# Design review: a nanobody against a CutC homolog

The target was the copper homeostasis protein CutC homolog from Fructilactobacillus lindneri.

Target sequence: MSFIEPLIDCFSALPSAAGTTKMRVAIANNKMTPSRGLIAEATKYVHEKQKSLDVWINANQDTSVFNDSEIKIMEDDLFQCQELGVDGVLIGATTKDHQIDKEAMQILIGASAGMEIFFTSF

Starting nanobody sequence: QVQLVESGGGSVQAGGSLRLSCAASGNISSIKVMGWFRQGPGKEREGVASIIPSPDIAYYTDSVKGRFTISQDNAKNTIYLQMNSLKPEDTAMYFCAGADKISLKAIFNPNSNYWGRGTQVTVSS

Predicted complex (target, then binder):
């Protein structure tokens, strides 16, 4: 996670986060993927301020170890972000042995298409 | 202020092997993705293989999967492209490239931030 980027969990925090000198704002839902509505409105808001919006992608609270269904959920969330004009995404997947899950990461990075990628655990 | 210097190109008969190297110098902390692109005679420049050094994830275009391997030596700030089972259609100028952002667009988009001068690979039948 970049320390130069505000991270918010609700729309009401967005004016304050977008009012800083930082050029990017990240949104989540308590370290999980936020709702489509929040993503869409936050993207529109920060773009009007000439800034970039990043979305935290996570299908399982408090873990970076994902099963196949959770990877599929995250892949679909990534496709949704691309459709909504999101600028970047934060992703991270590990194995139970606390190693990088390279297979999962290749899937998630592939689904991120042209969006910028930031890593949440490594 | 990043410099990328390729080496290892040359001529080889079909079925042969070559190993390309790309050494990075200067402000290398800004490089998040490195990779190889190539441009054949009369063709558009195309992506070949890319690597994200951390967390060491590689991508390949379909035409080279199983034949080419990208790797890195972090101590030397160098990436390699091991090219096996070479074919005449692999003949091209091979360019090392680097990007300051991670995205899959960097693999297939010649708008990478940093480019080497290229090294020629010629595969004769």
């Amino acid at each position: 996670m970049s320390f130069i980027e505000p991270l918010i969990d609700c729309f009401s925090a967005l004016p304050s986060a977008a009012g800083t000198t930082k050029m990017r704002v990240a949104i989540a839902n308590n370290k999980m993927t936020p709702s489509r509505g929040l993503i869409a409105e936050a993207t529109k808001y920060v773009h009007e301020k000439q800034k970039s919006l990043d979305v935290w992608i996570n299908a399982n609270q408090d873990t970076s170890v994902f099963n196949d269904s959770e990877i599929k959920i995250m892949e679909d969330d990534l496709f949704q972000c691309q459709e909504l004009g999101v600028d970047g995404v934060l992703i991270g997947a590990t194995t139970k042995d606390h190693q990088i899950d390279k297979e999962a990461m290749q899937i998630l990075i592939g689904a991120s298409a042209g969006m910028e990628i930031f890593f949440t655990s490594f | 202020q990043v410099q990328l210097v390729e080496s290892g190109g040359g001529s080889v008969q079909a079925g042969g092997s070559l190993r390309l190297s790309c050494a990075a110098s200067g402000n290398i902390s800004s490089i998040k993705v490195m990779g190889w692109f190539r441009q054949g005679p009369g063709k558009e420049r195309e992506g070949v293989a890319s690597i994200i050094p951390s967390p060491d994830i590689a991508y390949y275009t379909d035409s080279v999967k199983g034949r080419f391997t990208i790797s890195q030596d972090n101590a030397k700030n160098t990436i390699y492209l091991q090219m096996n089972s070479l074919k005449p259609e692999d003949t091209a100028m091979y360019f090392c490239a680097g990007a300051d952002k991670i995205s899959l667009k960097a693999i297939f988009n010649p708008n990478s931030n940093y480019w080497g001068r290229g090294t020629q690979v010629t595969v004769s039948s």

Every structure and binding outcome described here was computationally predicted rather than measured.

## CDR3 and target residues 113–117

The first trial, K101R in the binder's CDR3 (numbered sequentially along each chain), was predicted to be damaging. In the starting design, which served as the template, the lysine lay against target E116. Arginine kept the positive charge that should suit a glutamate, yet the variant could not be placed on the target with confidence. The contacts offered no explanation.

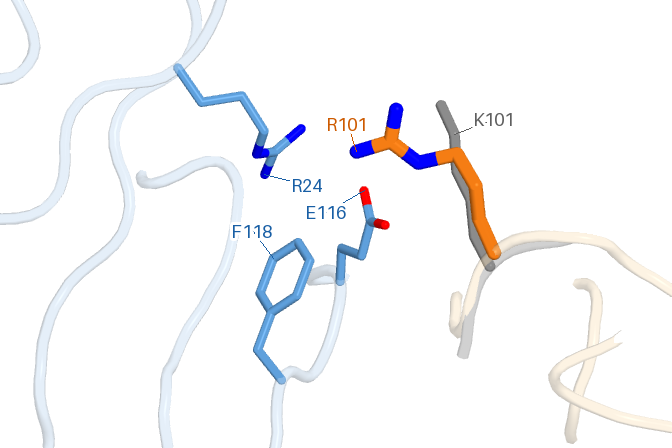
K101R overlaid on the template's pose, with the old side chain in gray, the new one in orange and target R24, E116 and F118 in blue. The close-ups each come from a single predicted structure, whose polar contacts are dashed; the discussion ignores those that don't recur across predictions.

K105R was predicted to be tolerated, with no real gain, so the template kept its lysine. That lysine rested on target G114, whereas the arginine found no lasting partner. The contact therefore seemed to contribute little in this template.

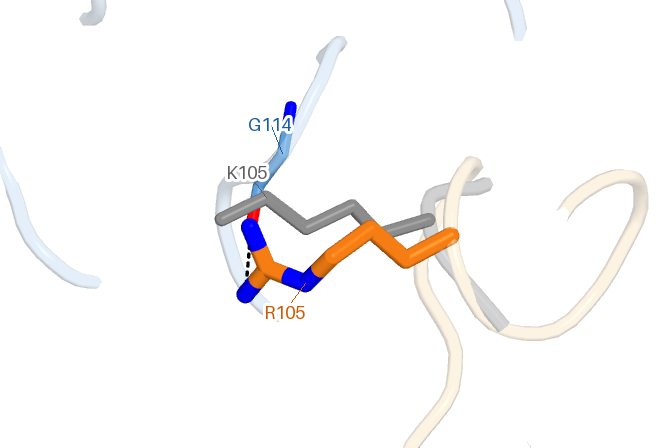
K105R beside target G114.

The next mutation, A106S, was predicted to be advantageous and entered the template. Neither alanine nor serine made steady contact with the target. The added hydroxyl may have influenced the loop's shape or suited an exposed position, but no direct interaction accounted for the gain.

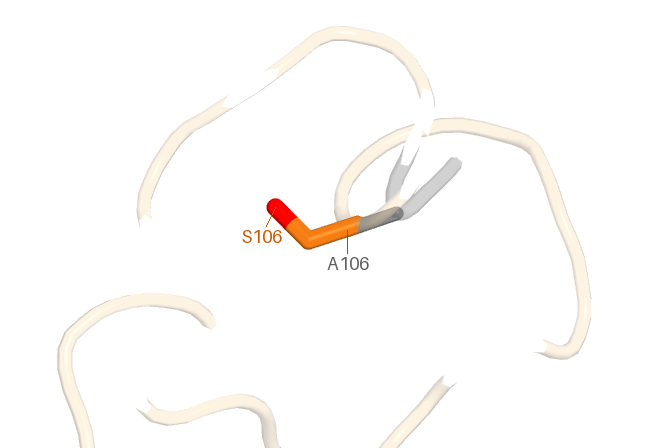
A106S, with no target residue close enough to be drawn.

S103P was predicted to be severely damaging. Binder S103 only grazed target G114, M115 and I117, but with proline there was no reliable binding pose. Its neighbors, binder I102 and L104, made backbone hydrogen bonds to target I117 and A113, respectively. Proline restricts backbone angles and lacks an amide hydrogen, so it probably disturbed the conformation needed for that pairing.

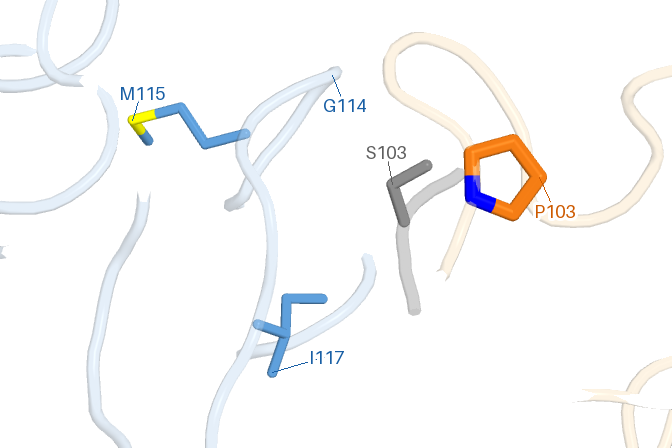
S103P overlaid on the template's pose, with target G114, M115 and I117.

At the same position, S103N was predicted to be tolerated and was not adopted. Asparagine extended the serine's light contacts to target A113 and E116 without packing firmly anywhere. This suggested that the position could accept another small polar residue, provided the backbone was left undisturbed.

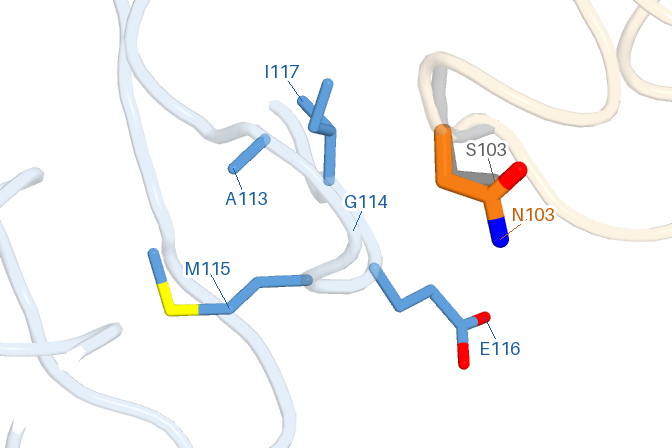
S103N alongside target A113 through I117.

## CDR2 and the surface around target F119

In CDR2, I52W was predicted to be highly damaging. The isoleucine sat against target F119, and the tryptophan variant had no dependable pose. Although an aromatic ring can pair well with phenylalanine, the indole may have been too bulky for the space available.

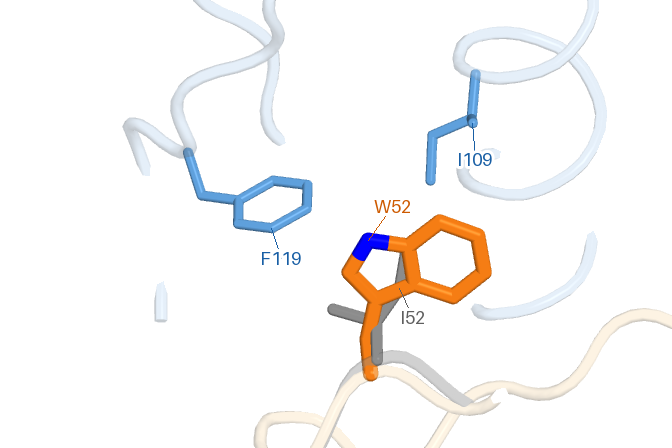
I52W overlaid on the template's pose, with target I109 and F119.

S54M was predicted to be tolerated, leaving the design about where it stood. The serine had only brushed target F119, while methionine reached target I100 and F122 and packed against them. The cost of ordering a long, flexible side chain may have offset the added nonpolar contact. Serine stayed in the template.

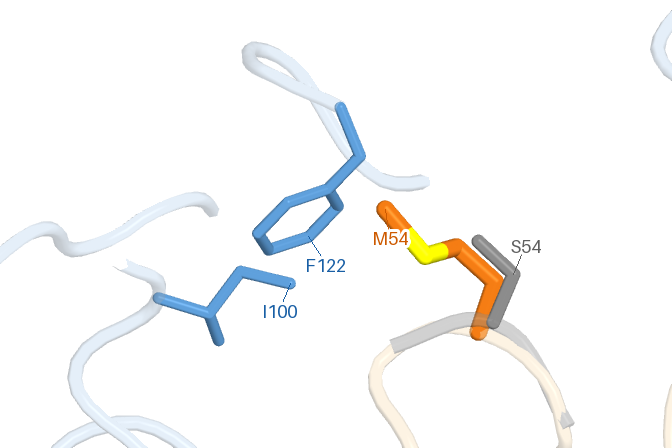
S54M with target I100 and F122.

One residue along, P55L was predicted to be advantageous and was carried forward. Leucine kept the proline's contacts with target I100, F119 and F122 and added target M105. A branched, nonpolar side chain suits such a hydrophobic cluster, and leucine plausibly filled it better than the compact proline ring.

The surrounding contacts also changed. Binder I57 exchanged target M105 for target K102, binder L104 gained target I109, and the backbone hydrogen bond from binder A58 to target Q106 disappeared. The benefit may thus have reflected a wider adjustment as well as the leucine's own packing.

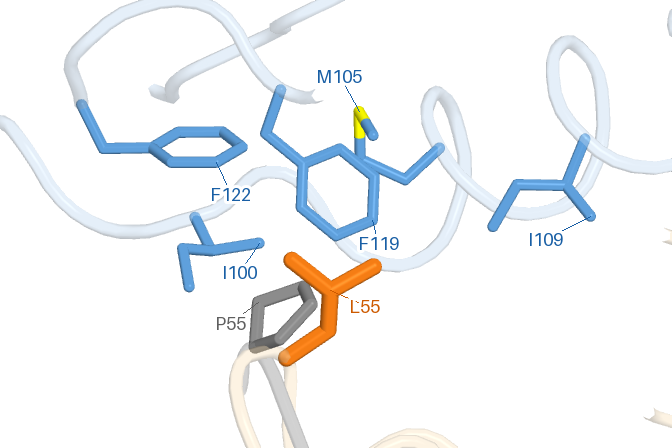
P55L among target I100, M105, I109, F119 and F122.

## CDR3 along the target strand at E116 and I117

Retried on the leucine-bearing template, S103N was again predicted to be tolerated. As before, serine skimmed target G114, M115 and I117, and asparagine skimmed the whole stretch from A113 to I117. Broader glancing contact brought no evident benefit, so serine remained.

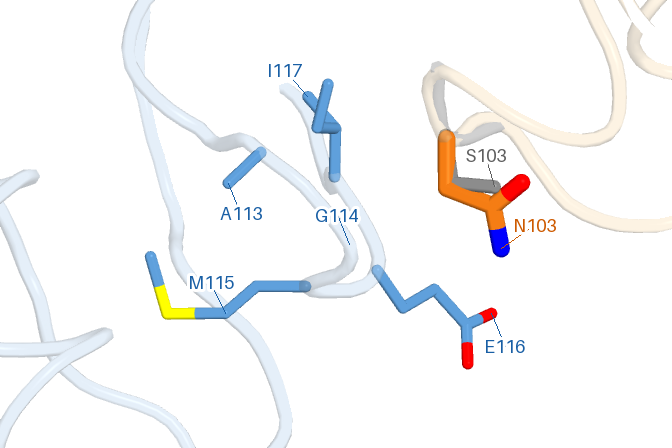
S103N near target A113, G114, M115, E116 and I117.

K101R, damaging in the starting design, was now predicted to be tolerated but was not kept. Arginine preserved the packing against target E116 and added a salt bridge to it, while binder I52 lost its packing on target F119. The salt bridge yielded no net gain, and the contrast with the first trial showed that a mutation's effect could depend on the template.

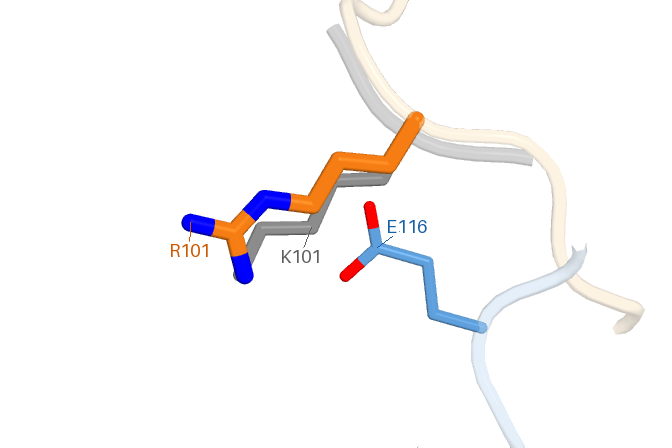
K101R next to target E116.

I102Y was predicted to be strongly damaging. Locally, little seemed different: like isoleucine, tyrosine made the backbone hydrogen bond with target I117 and packed against target I117 and F119.

The changes appeared in CDR2. Binder I52 switched from target F119 to I109, binder L55 lost target M105, and binder D56 lost a backbone hydrogen bond to target K102. Meanwhile, binder I57 regained target M105, and binder A58 recovered its hydrogen bond to target Q106. The larger ring may have fitted only by pushing the neighboring loop into a less favorable arrangement.

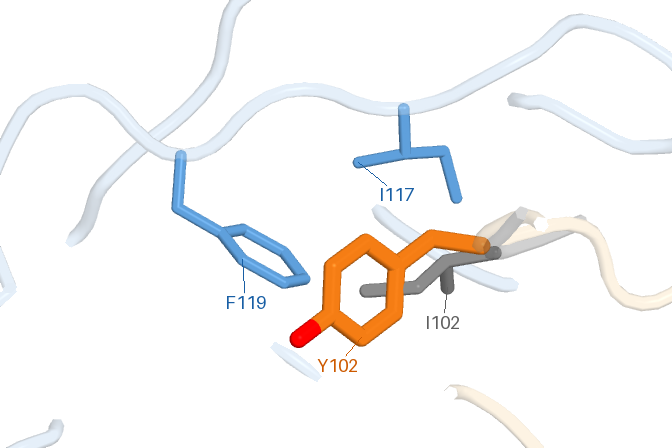
I102Y with target I117 and F119.

## CDR2 position 52 and the outer part of CDR3

A conservative mutation, I52V, was predicted to be very damaging. Valine, one carbon smaller, made only faint contact with target F119 where isoleucine had packed against it, and the binder's pose shifted. Together with the tryptophan result, this suggested that the position needed a side chain of closely matched size to seat the binder.

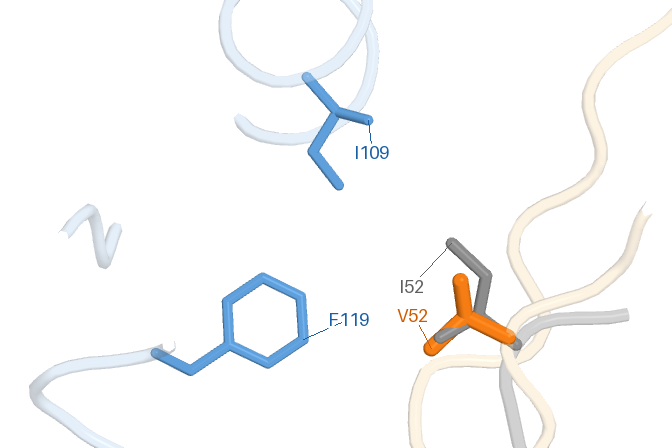
I52V near target I109 and F119.

S112F was predicted to be damaging, though less severely. Neither residue at this CDR3 position engaged the target consistently, so the contacts did not explain the loss. A large hydrophobic ring with no target surface to cover may have altered the loop's own packing.

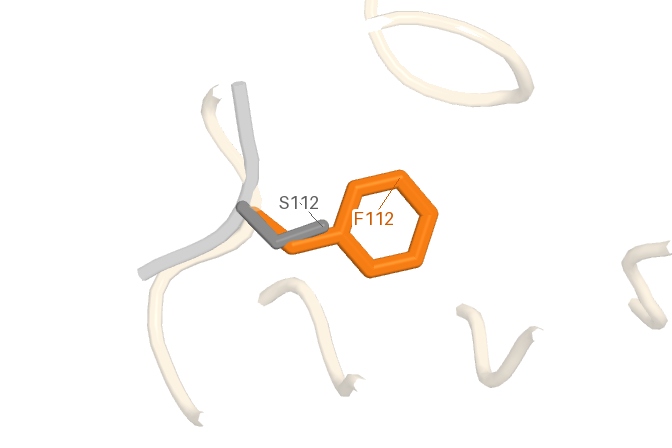
S112F, with no target residue within drawing range.

Nearby, P110G was predicted to be advantageous, and the variant became the template. Binder position 110 had no stable target contact before or after. Replacing rigid proline with flexible glycine may have let CDR3 settle more comfortably. Binder I52 also stopped packing on target F119, which suggested that the isoleucine's importance went beyond that particular contact.

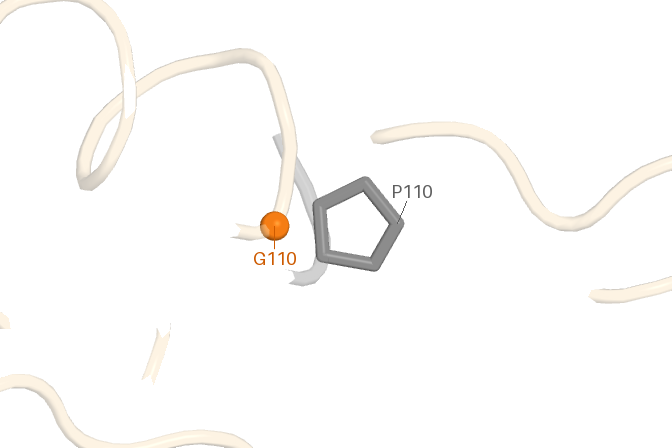
P110G in the binder, with no target residue near enough to show.

## CDR3 facing target G114 through F119

On this template, K105R was predicted to be severely damaging, despite having been tolerated earlier. Binder K105 by now had no persistent target contact, yet the arginine variant gave no trustworthy pose. A lost contact could not explain this. The accumulated mutations may have left the loop less able to accommodate arginine.

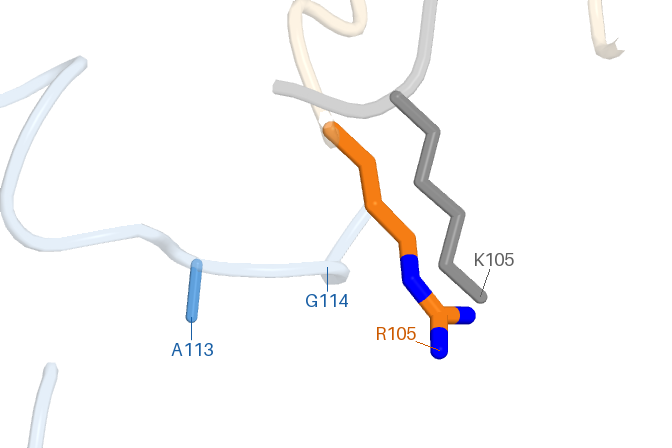
K105R overlaid on the template's pose, with target A113 and G114.

Another trial of K101R was predicted to be tolerated, and the template was unchanged. Arginine lay against target E116 as lysine had, this time without a salt bridge, and binder L104 lost its backbone hydrogen bond with target A113. Arginine had not improved on lysine here in any template.

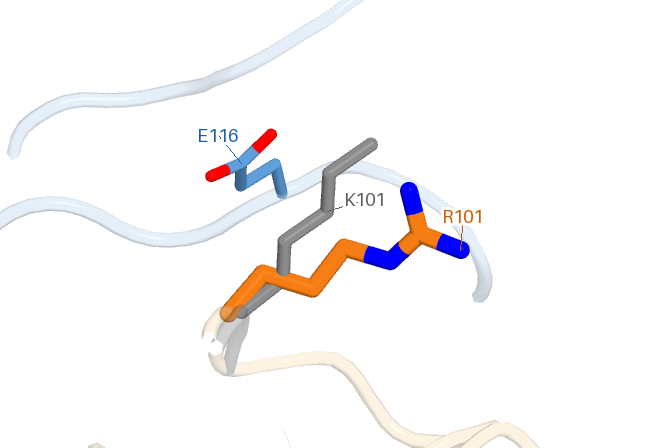
K101R and target E116.

K101Y was predicted to be highly damaging. It replaced the lysine resting on target E116 with an uncharged ring, and no convincing pose emerged. A flexible, positive side chain probably suited the glutamate better, although the mixed results for arginine indicated that charge alone was not enough.

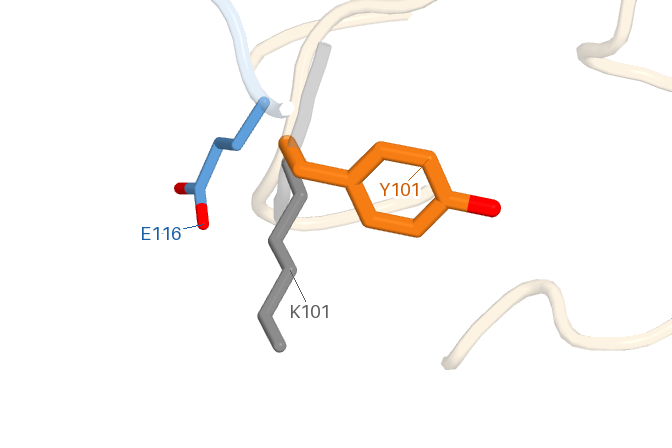
K101Y overlaid on the template's pose, beside target E116.

For I102F, the predicted effect was also strongly damaging. Isoleucine had paired its backbone with target I117 and nestled against target I117 and F119, whereas the phenylalanine variant could not be positioned reliably. Since tyrosine had also fared badly, the likely problem was the size and shape of the ring rather than tyrosine's hydroxyl.

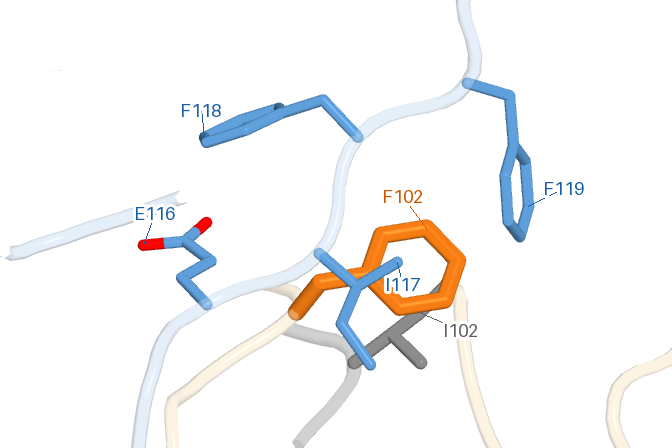
I102F overlaid on the template's pose, with target E116, I117, F118 and F119.

## The interface as a whole

The best design was P55L/A106S/P110G, predicted to be a large improvement on the start, with a confidently modelled interface. Of its mutations, only P55L lay in steady contact with the target.

Final nanobody sequence: QVQLVESGGGSVQAGGSLRLSCAASGNISSIKVMGWFRQGPGKEREGVASIIPSLDIAYYTDSVKGRFTISQDNAKNTIYLQMNSLKPEDTAMYFCAGADKISLKSIFNGNSNYWGRGTQVTVSS

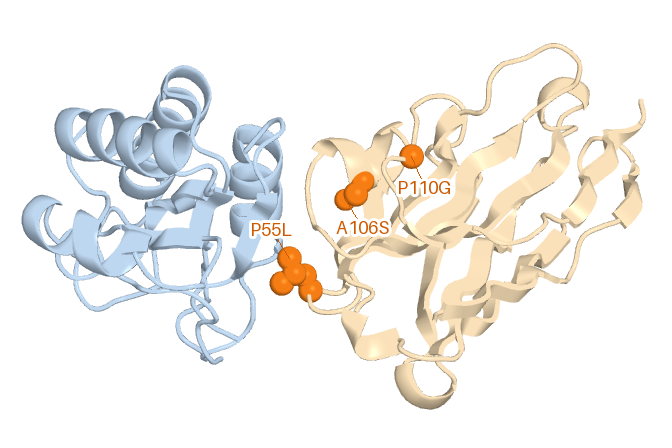
The final complex, with the target in pale blue, the binder in pale orange and the P55L/A106S/P110G side chains as orange spheres.

The predictions favored a binder that held this target through both CDR2 and CDR3. In CDR2, they preferred leucine at position 55 to cover the hydrophobic patch of target I100, M105, F119 and F122. Beside it, acidic D56 formed a salt bridge and a backbone hydrogen bond with target K102, and nonpolar I57 lay against target K102 and Q106. Neither of those two binder residues was varied.

In CDR3, the favored design had aliphatic side chains on a backbone able to pair with the target's. Binder I102 hydrogen-bonded to target I117 and packed against I117 and F119. Binder L104, also never varied, hydrogen-bonded to target A113 and covered target I109, G110 and A113. Lysine was the most dependable residue at binder position 101, opposite target E116. Away from steady contact, the predictions favored keeping binder I52 and K105, with serine at 106 and glycine at 110.

They disfavored the aromatic residues tried at binder positions 52, 101, 102 and 112, as well as valine at 52, proline at 103 and, in the improved loop, arginine at 105. Extra contacts from binder positions 54, 101 and 103 brought no predicted advantage on their own.